# Nanobody mutants against onchocystatin

The target was onchocystatin from Ascaridoidea.

Target sequence: MHTATKGLSVLIVYWLSAQMASAEGMVGGWREQSVDDKDLKELSWRAMKGINEQSNDMYHLMPIKLLAAKSQVVAGMQYELEILVGQSQCRKNELSSEDVNAENCQEKKGGRRQIYVVTVWQKPWENFEQFTIKAIKEAS

Starting nanobody, numbered sequentially along the chain: QLQLVESGGGLVQAGGSLRLSCTASGSTAIMGWFRQGPGKEREFVAYIVVSSGDTYYADSVKGRFTISRDNAKNTLYLQMNSLKSEDTAVYYCAAVRSLSSLDMVWGKGTRVTVSS

Co-folded model of the target and the binder:
């Protein structure tokens, strides 16, 4: 069932476990990656677009810290990021989402924090990248 | 600028073997082989994660093709055994410079023709 693109978030999680288990040539499973990796920190910022689109917060949310990262070889690369996410001082009605970055926005003092677990699937030869929120956890 | 240079293509009879090489001019995080047959879209063949050595193969080549890398020479290989006419294609080396990058660098390709 390769054509169920409309239900992709649920099917991606379900599909990945089934397809990877059945695919000859899948090697290594998940491997830990450095949270200090510059490209993975950038990926964390790219993940915020979907997070902010689903959020009703009046402030843009921003990544505070990359807590964990892992990767897996598939048809493309799959990453799972555990991101400490917090409110930024940037209001959604004052700054467009395209301008939300580390240079323009700082964490809101006393703001709420949560941990987001995000899956990213990339196929560079298709210029394709898809983010899925896997879990949201309290940051206490 | 990262450059990829393939070599090793040629004409081979069905059932034969051929080894492709690809030398990279700089560091890479993932390297792989893709191919484009006559009148077809470019398709994935195999790739390797440089740091871990993890590999992944298309179903159509599993058991027949082996991807490998010589880290000292910064050279990627594709050993192709039990070649079939449907393996006829231009084979492209490809790479990304860092994990999570979408910036794919392609070589110019090397032609493989499998005759019956």
């Amino acid at each position: 069932m390769h054509t169920a693109t409309k239900g992709l978030s649920v099917l991606i999680v379900y599909w990945l476990s089934a397809q990877m288990a059945s695919a000859e040539g899948m090697v290594g499973g998940w491997r830990e990656q450095s949270v200090d990796d510059k490209d993975l920190k950038e990926l964390s910022w790219r993940a915020m677009k979907g997070i902010n689109e689903q959020s009703n917060d009046m402030y843009h949310l921003m990544p505070i810290k990359l807590l964990a990262a892992k990767s897996q070889v598939v048809a493309g690369m799959q990453y799972e990021l555990e991101i400490l996410v917090g409110q930024s001082q940037c209001r959604k009605n004052e700054l467009s989402s395209e301008d939300v970055n580390a240079e323009n926005c700082q964490e809101k003092k006393g703001g709420r924090r949560q941990i987001y677990v995000v899956t990213v699937w990339q196929k560079p030869w298709e210029n394709f990248e898809q983010f899925t929120i896997k879990a949201i956890k309290e940051a206490s | 600028q990262l450059q990829l240079v393939e070599s090793g293509g040629g004409l081979v009879q069905a059932g034969g073997s051929l080894r492709l090489s690809c030398t990279a001019s700089g560091s890479t995080a993932i390297m792989g082989w893709f191919r484009q047959g006559p009148g077809k879209e470019r398709e994935f063949v195999a790739y390797i994660v440089v740091s871990s050595g993890d590999t992944y193969y298309a179903d159509s080549v599993k058991g027949r093709f082996t991807i490998s890398r010589d880290n000292a020479k910064n050279t990627l290989y594709l050993q192709m055994n039990s070649l079939k006419s449907e393996d006829t294609a231009v084979y492209y080396c490809a790479a990304v410079r860092s994990l999570s990058s979408l910036d794919m660098v392609w070589g110019k390709g090397t032609r493989v023709t499998v005759s019956s």

All structures and binding effects were predicted by computation, and none was measured.

## The binder's CDR2 and CDR3 loops

With L to V at position 102 of the binder, the modelled complex seemed more loosely bound than with the starting design, which served as the running best. L102, in CDR3, had rested against target Q122, P124 and E129. The mutant could not be placed reliably on the target, but valine is shorter and branches closer to the backbone, so it may have fitted this patch less well. Leucine was kept.

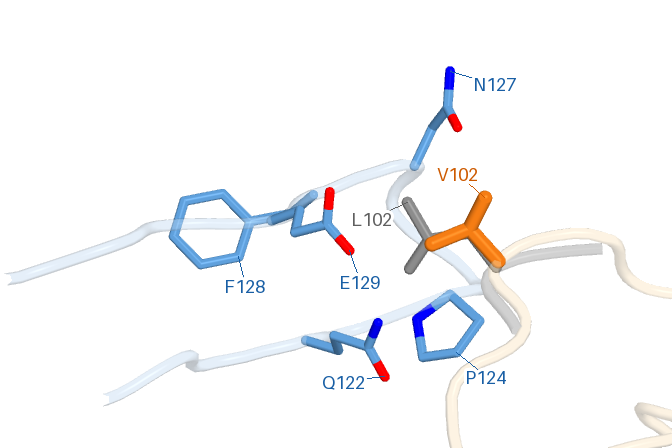
L to V at binder position 102, with the old side chain in gray, the new one in orange, and target Q122, P124, N127, F128 and E129 in blue. Each close-up shows one of several predicted models, with close polar atoms joined by dashes; a bond that most other predictions lack is treated as absent in the text.

For T to I at position 55, in CDR2, predicted affinity stayed about level. Threonine had only grazed target V27 and V73, and isoleucine grazed V73 alone. Binder L102 gained a contact with target F128, without evident benefit, and the mutation was not carried forward.

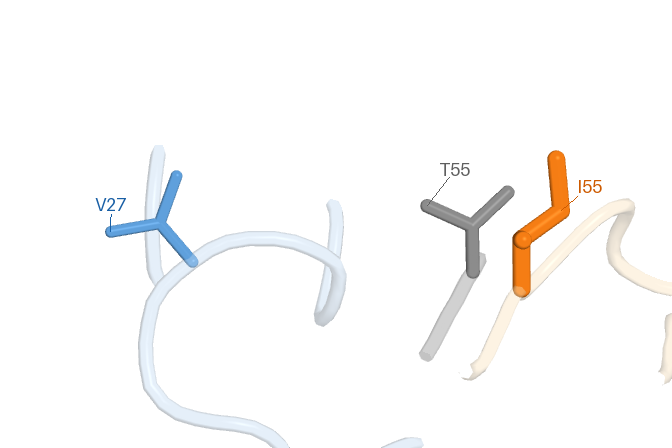
T to I at binder position 55, shown with target V27.

The sequence containing D to Y at position 54 was predicted to bind more loosely. Binder D54 had lain against target R31 and V73 and formed a salt bridge with R31. No dependable binding arrangement emerged for the mutant, although a neutral tyrosine could not have preserved that charge pair, which may explain the decline. Aspartate stayed.

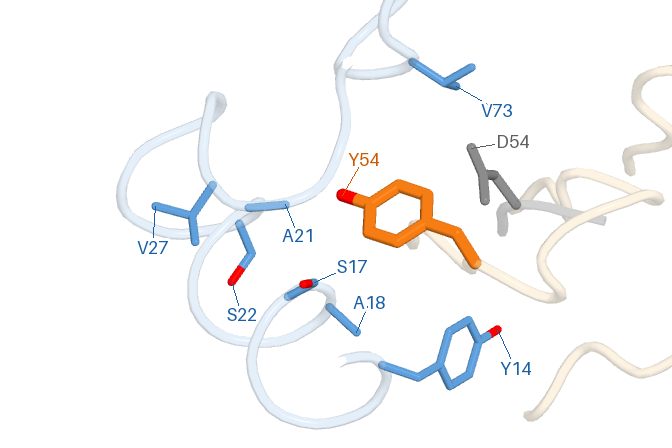
D to Y at binder position 54, shown with target Y14, S17, A18, A21, S22, V27 and V73.

Under the mutation S to Y at position 101, interaction with the target was predicted to be disfavoured. This CDR3 serine had made only glancing contact with target Q122 and P124, so there was little direct interaction to lose. The mutant's placement was uncertain; a bulky ring may have crowded the interface or altered the loop. The running best was unchanged.

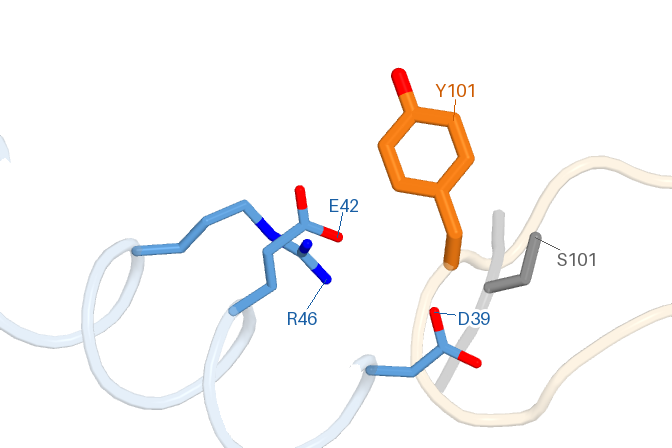
S to Y at binder position 101, with the mutant laid onto the earlier design's pose and target D39, E42 and R46 drawn.

With D to E at position 54, the computed complex seemed less tightly bound, and the mutation was dropped. Glutamate kept the negative charge that had paired with target R31, but its contacts could not be established. Together with the tyrosine mutant, this suggested that the site depended on aspartate's short reach, and that charge alone was not enough.

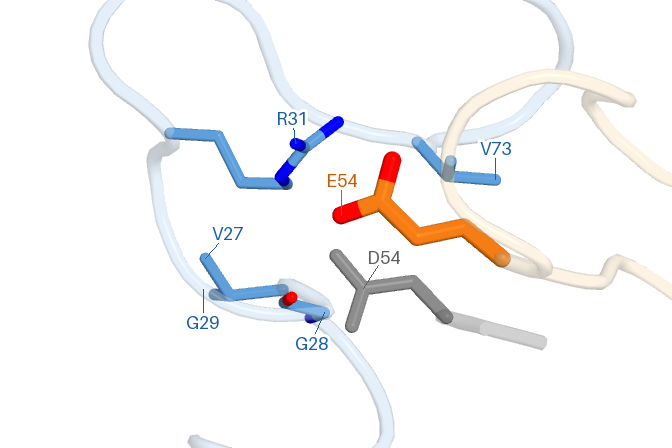
D to E at binder position 54, shown with target V27, G28, G29, R31 and V73.

For T to S at position 55, predicted affinity was essentially flat. Serine kept the faint contact with target V73 and lost the one with V27. Neither a larger hydrophobic residue nor a smaller polar one had mattered here, as might be expected at the rim of an interface. Threonine was retained.

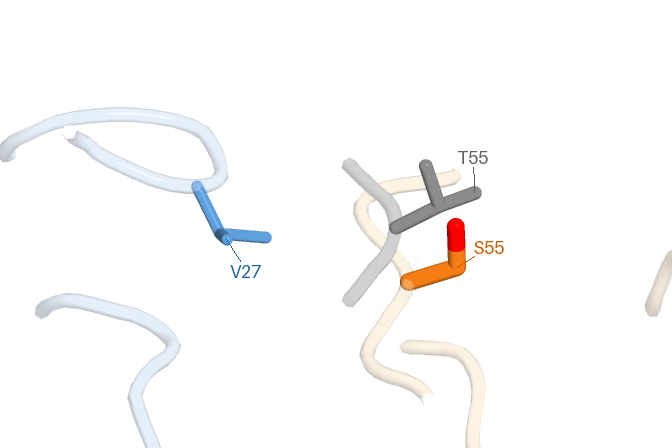
T to S at binder position 55, shown with target V27.

The sequence containing S to M at position 101 was predicted to hold the target more loosely and was set aside. The model did not settle what replaced serine's light contacts with target Q122 and P124. Since flexible methionine and aromatic tyrosine had both fared worse, the loop probably favoured a small residue here.

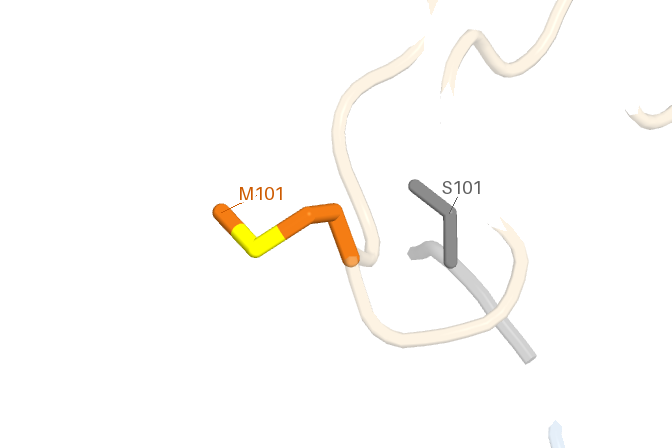
S to M at binder position 101, with no target residue close enough to be drawn.

Under Y to L at position 56, the modelled interaction was disfavoured. Binder Y56 had covered target V73, V74 and A75, a run of small hydrophobic residues. Leucine is hydrophobic too, but may not have replaced the broad, flat face of the ring. That remained an inference, because the mutant's bound position was unclear. The starting design was still the running best.

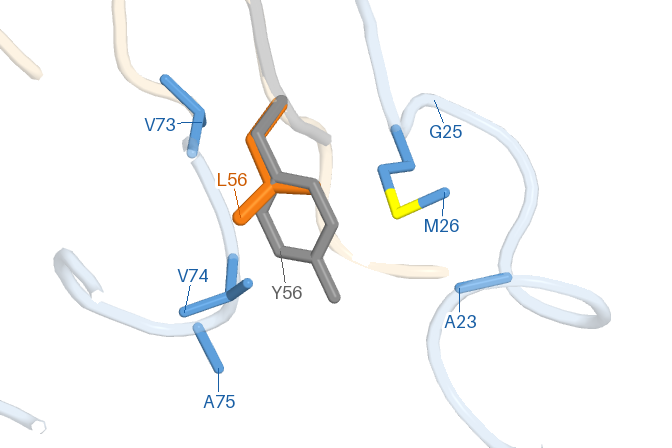
Y to L at binder position 56, with the mutant laid onto the earlier design's pose and target A23, G25, M26, V73, V74 and A75 drawn.

## CDR3 beside the target helix

With S to G at position 98, the modelled complex seemed much more tightly bound. Serine had touched and hydrogen-bonded to D39 in the target helix, whereas glycine scarcely reached that residue. The contacts therefore did not explain the gain. Glycine needs less room and permits backbone angles that other residues disfavour, so it may have let CDR3 settle with less strain. This mutant became the running best, and G98 was carried forward.

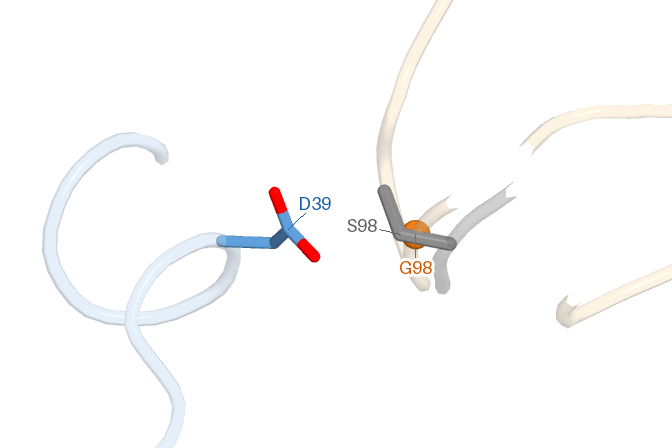
S to G at binder position 98, shown with target D39.

For S to M at position 100, predicted affinity fell sharply against the new running best. Binder S100 had hydrogen-bonded to the backbone of target D39 and nestled against L43 and Y79, while its own backbone bonded to target R46, Y79 and Q122. The mutant gave no trustworthy bound structure. Methionine lacks the hydroxyl and was probably too long for this closely fitted polar network, so serine stayed.

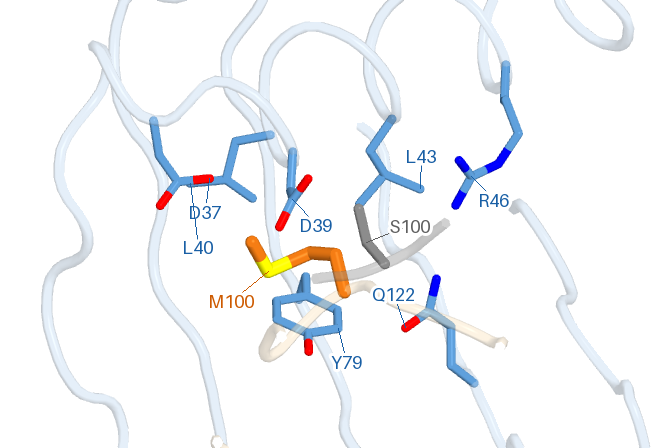
S to M at binder position 100, shown with target D37, D39, L40, L43, R46, Y79 and Q122.

## Around the target segment from V73 to M77

The sequence containing I to F at position 30, in CDR1, was predicted to bind less tightly. Both isoleucine and phenylalanine leaned on target M77, so the contacts offered no clear reason. The larger, rigid ring found no additional partner and may have matched the methionine less closely. The mutation was not kept.

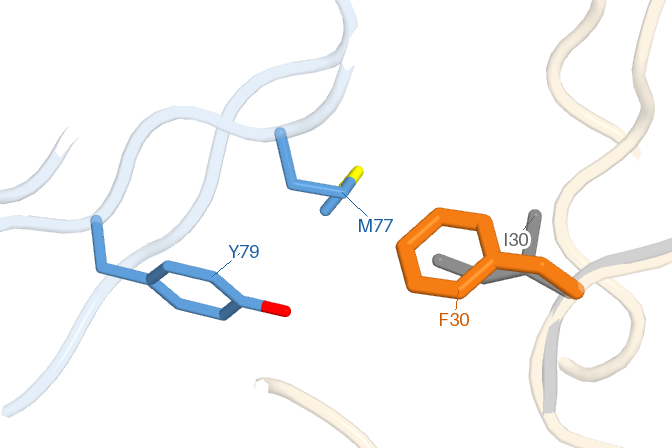
I to F at binder position 30, with the old binder laid onto the new pose and target M77 and Y79 drawn.

Under Y to P at position 56, interaction with the target was predicted to be strongly disfavoured. The mutation removed the ring that had spanned target V73, V74 and A75, and the new contacts could not be assigned with confidence. Proline also restricts the backbone and lacks an amide hydrogen, which may have added local distortion to the loss of packing. Tyrosine was retained.

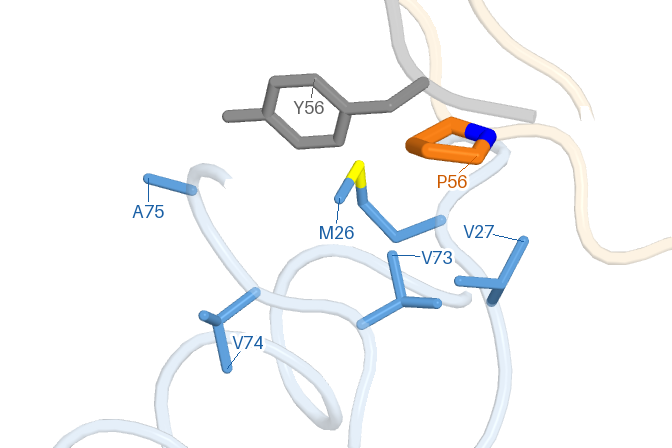
Y to P at binder position 56, shown with target M26, V27, V73, V74 and A75.

With Y to H at position 47, at the base of CDR2, the computed complex seemed more tightly bound. In the running best, Y47 had contacted target V73, G76, M77 and W125 and hydrogen-bonded to the backbone of V74 and G76. Histidine preserved those bonds and the packing with V73 and G76, but gave up M77 and W125. Binder V49 also gained a contact with target V73. The smaller polar ring may have allowed a closer fit while still satisfying the target backbone. H47 joined G98 in the running best.

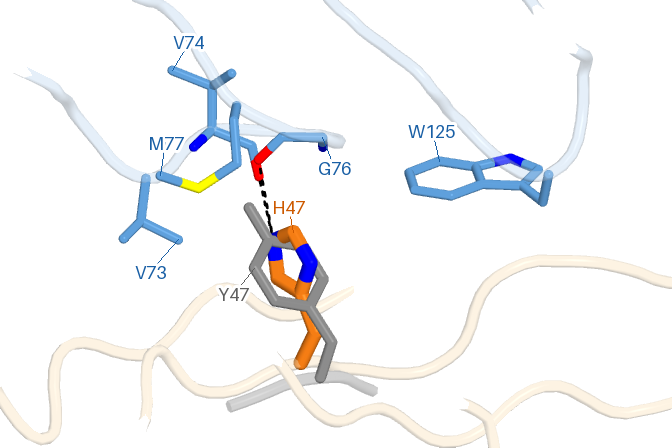
Y to H at binder position 47, shown with target V73, V74, G76, M77 and W125.

For V to T at position 50, predicted affinity hardly moved. Neither residue made a persistent contact with the target, and the two are similar in shape, so the added hydroxyl apparently had little to act on. The running best kept valine.

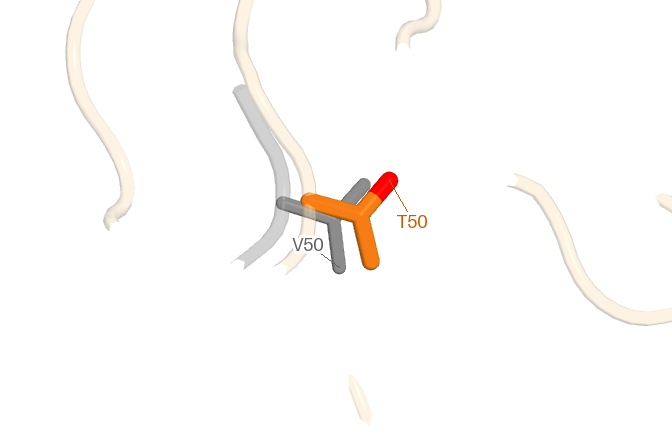
V to T at binder position 50, with no target residue near enough to be drawn.

The sequence containing Y to I at position 56 was predicted to bind far more loosely and was discarded. Isoleucine still met target V73 and V74 but no longer reached A75, and binder H47 lost its packing against V73. Taken with the leucine and proline mutants, this suggested that hydrophobicity alone was insufficient and that tyrosine's shape and reach helped to seat this target segment.

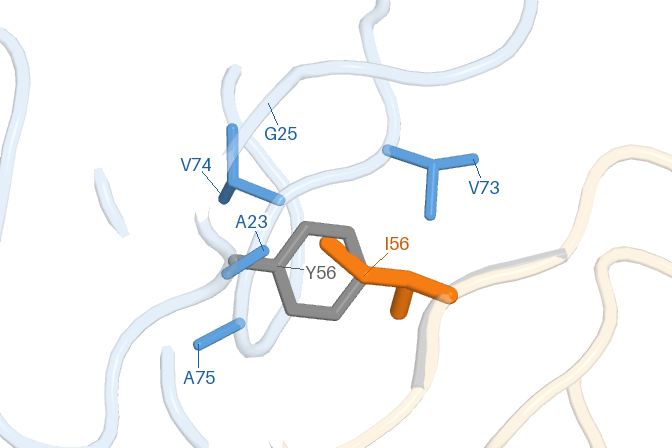
Y to I at binder position 56, with the old binder laid onto the new pose and target A23, G25, V73, V74 and A75 drawn.

## CDR3 and the base of CDR2

Under L to W at position 102, the predicted interaction was disfavoured. Tryptophan kept leucine's contacts with target Q122, P124 and E129 and extended to N127 and F128, so the decline could not be traced to a lost contact. As both smaller valine and larger tryptophan had fared worse, the patch seemed to suit leucine's intermediate size. L102 remained.

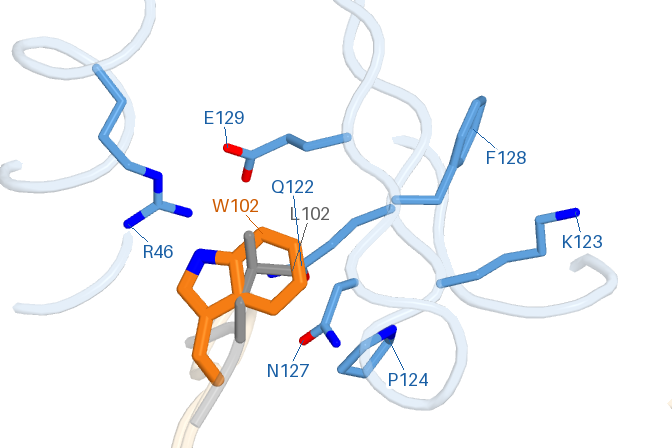
L to W at binder position 102, shown with target R46, Q122, K123, P124, N127, F128 and E129.

With S to M at position 100, now in the background carrying H47, the modelled complex again seemed much more loosely bound. Methionine lay against target D39, L40, L43 and Y79, but the hydrogen bonds to D39, R46 and Y79 disappeared, leaving the backbone bond to Q122. Binder L99 also lost contact with target Q33, as did binder L102 with target E129. The longer side chain probably displaced the loop, at a cost its hydrophobic contacts could not repay. Serine was kept.

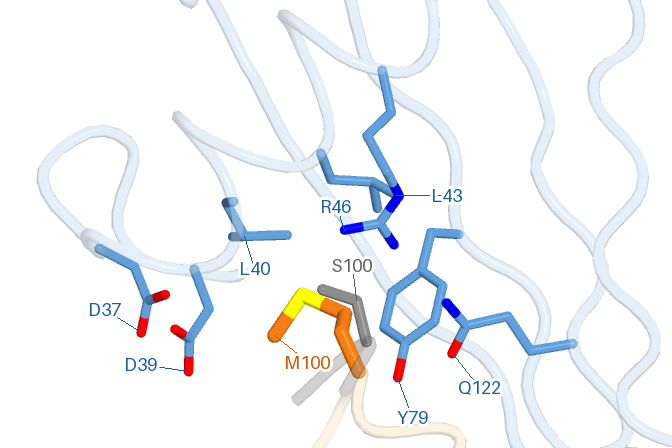
S to M at binder position 100, drawn with target D37, D39, L40, L43, R46, Y79 and Q122.

For H to V at position 47, predicted affinity dropped steeply. Histidine had packed against target V73 and G76 and bonded to the backbone of V74 and G76, whereas valine merely brushed V73. Binder D54 also lost its packing against target V73. Unlike tyrosine and histidine, valine has neither a ring nor a polar side chain, which plausibly accounted for the loss. The mutation was rejected.

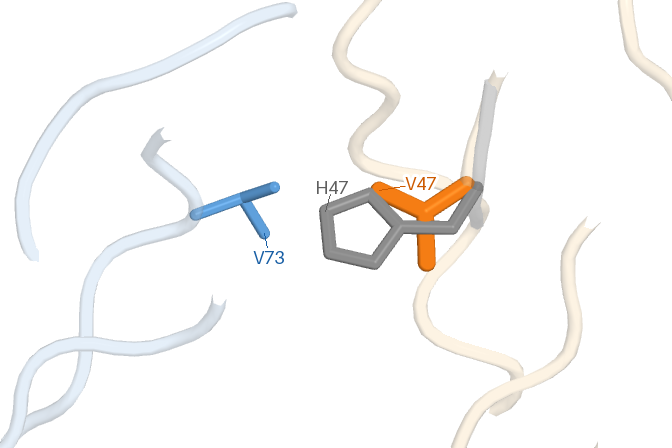
H to V at binder position 47, with the old binder laid onto the new pose and target V73 drawn.

## The whole interface

The best design overall combined S to G at position 98 with Y to H at position 47. It was predicted to bind far more tightly than the starting design, and its interface was modelled with moderate confidence.

Final sequence: QLQLVESGGGLVQAGGSLRLSCTASGSTAIMGWFRQGPGKEREFVAHIVVSSGDTYYADSVKGRFTISRDNAKNTLYLQMNSLKSEDTAVYYCAAVRGLSSLDMVWGKGTRVTVSS

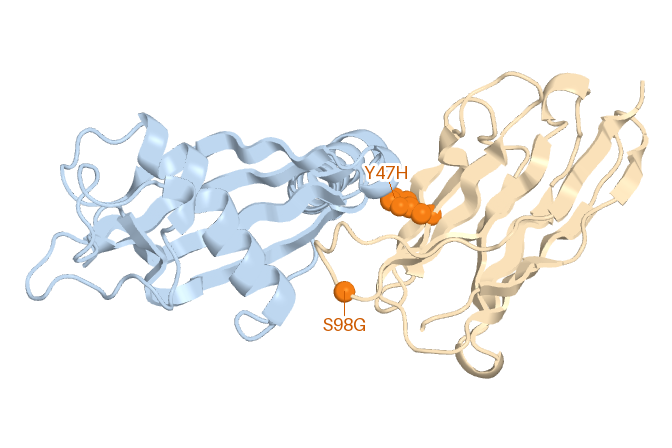
The whole final complex, with the target in pale blue, the binder in pale orange and the side chains that differ from the start as orange spheres.

Along the target segment from V73 to M77, the predictions favoured a hydrogen-bonding ring at binder position 47, with histidine ahead of tyrosine. They also favoured tyrosine at 56 across target V73 to A75, isoleucine over phenylalanine at 30 against target M77, and aspartate at 54 paired with target R31. Binder positions 50 and 55 tolerated the mutations tried.

In CDR3, they favoured glycine at 98, a small hydrogen-bonding serine at 100 against the target helix, serine at 101, and leucine at 102 beside target Q122, P124 and E129. Binder F34, F44, M104 and W106 gathered around target W125, although these positions were not varied. The changes to avoid, on these predictions, were added bulk at binder positions 100 and 101, a smaller or much larger residue at 102, a longer or uncharged one at 54, and loss of the ring at 47 or 56.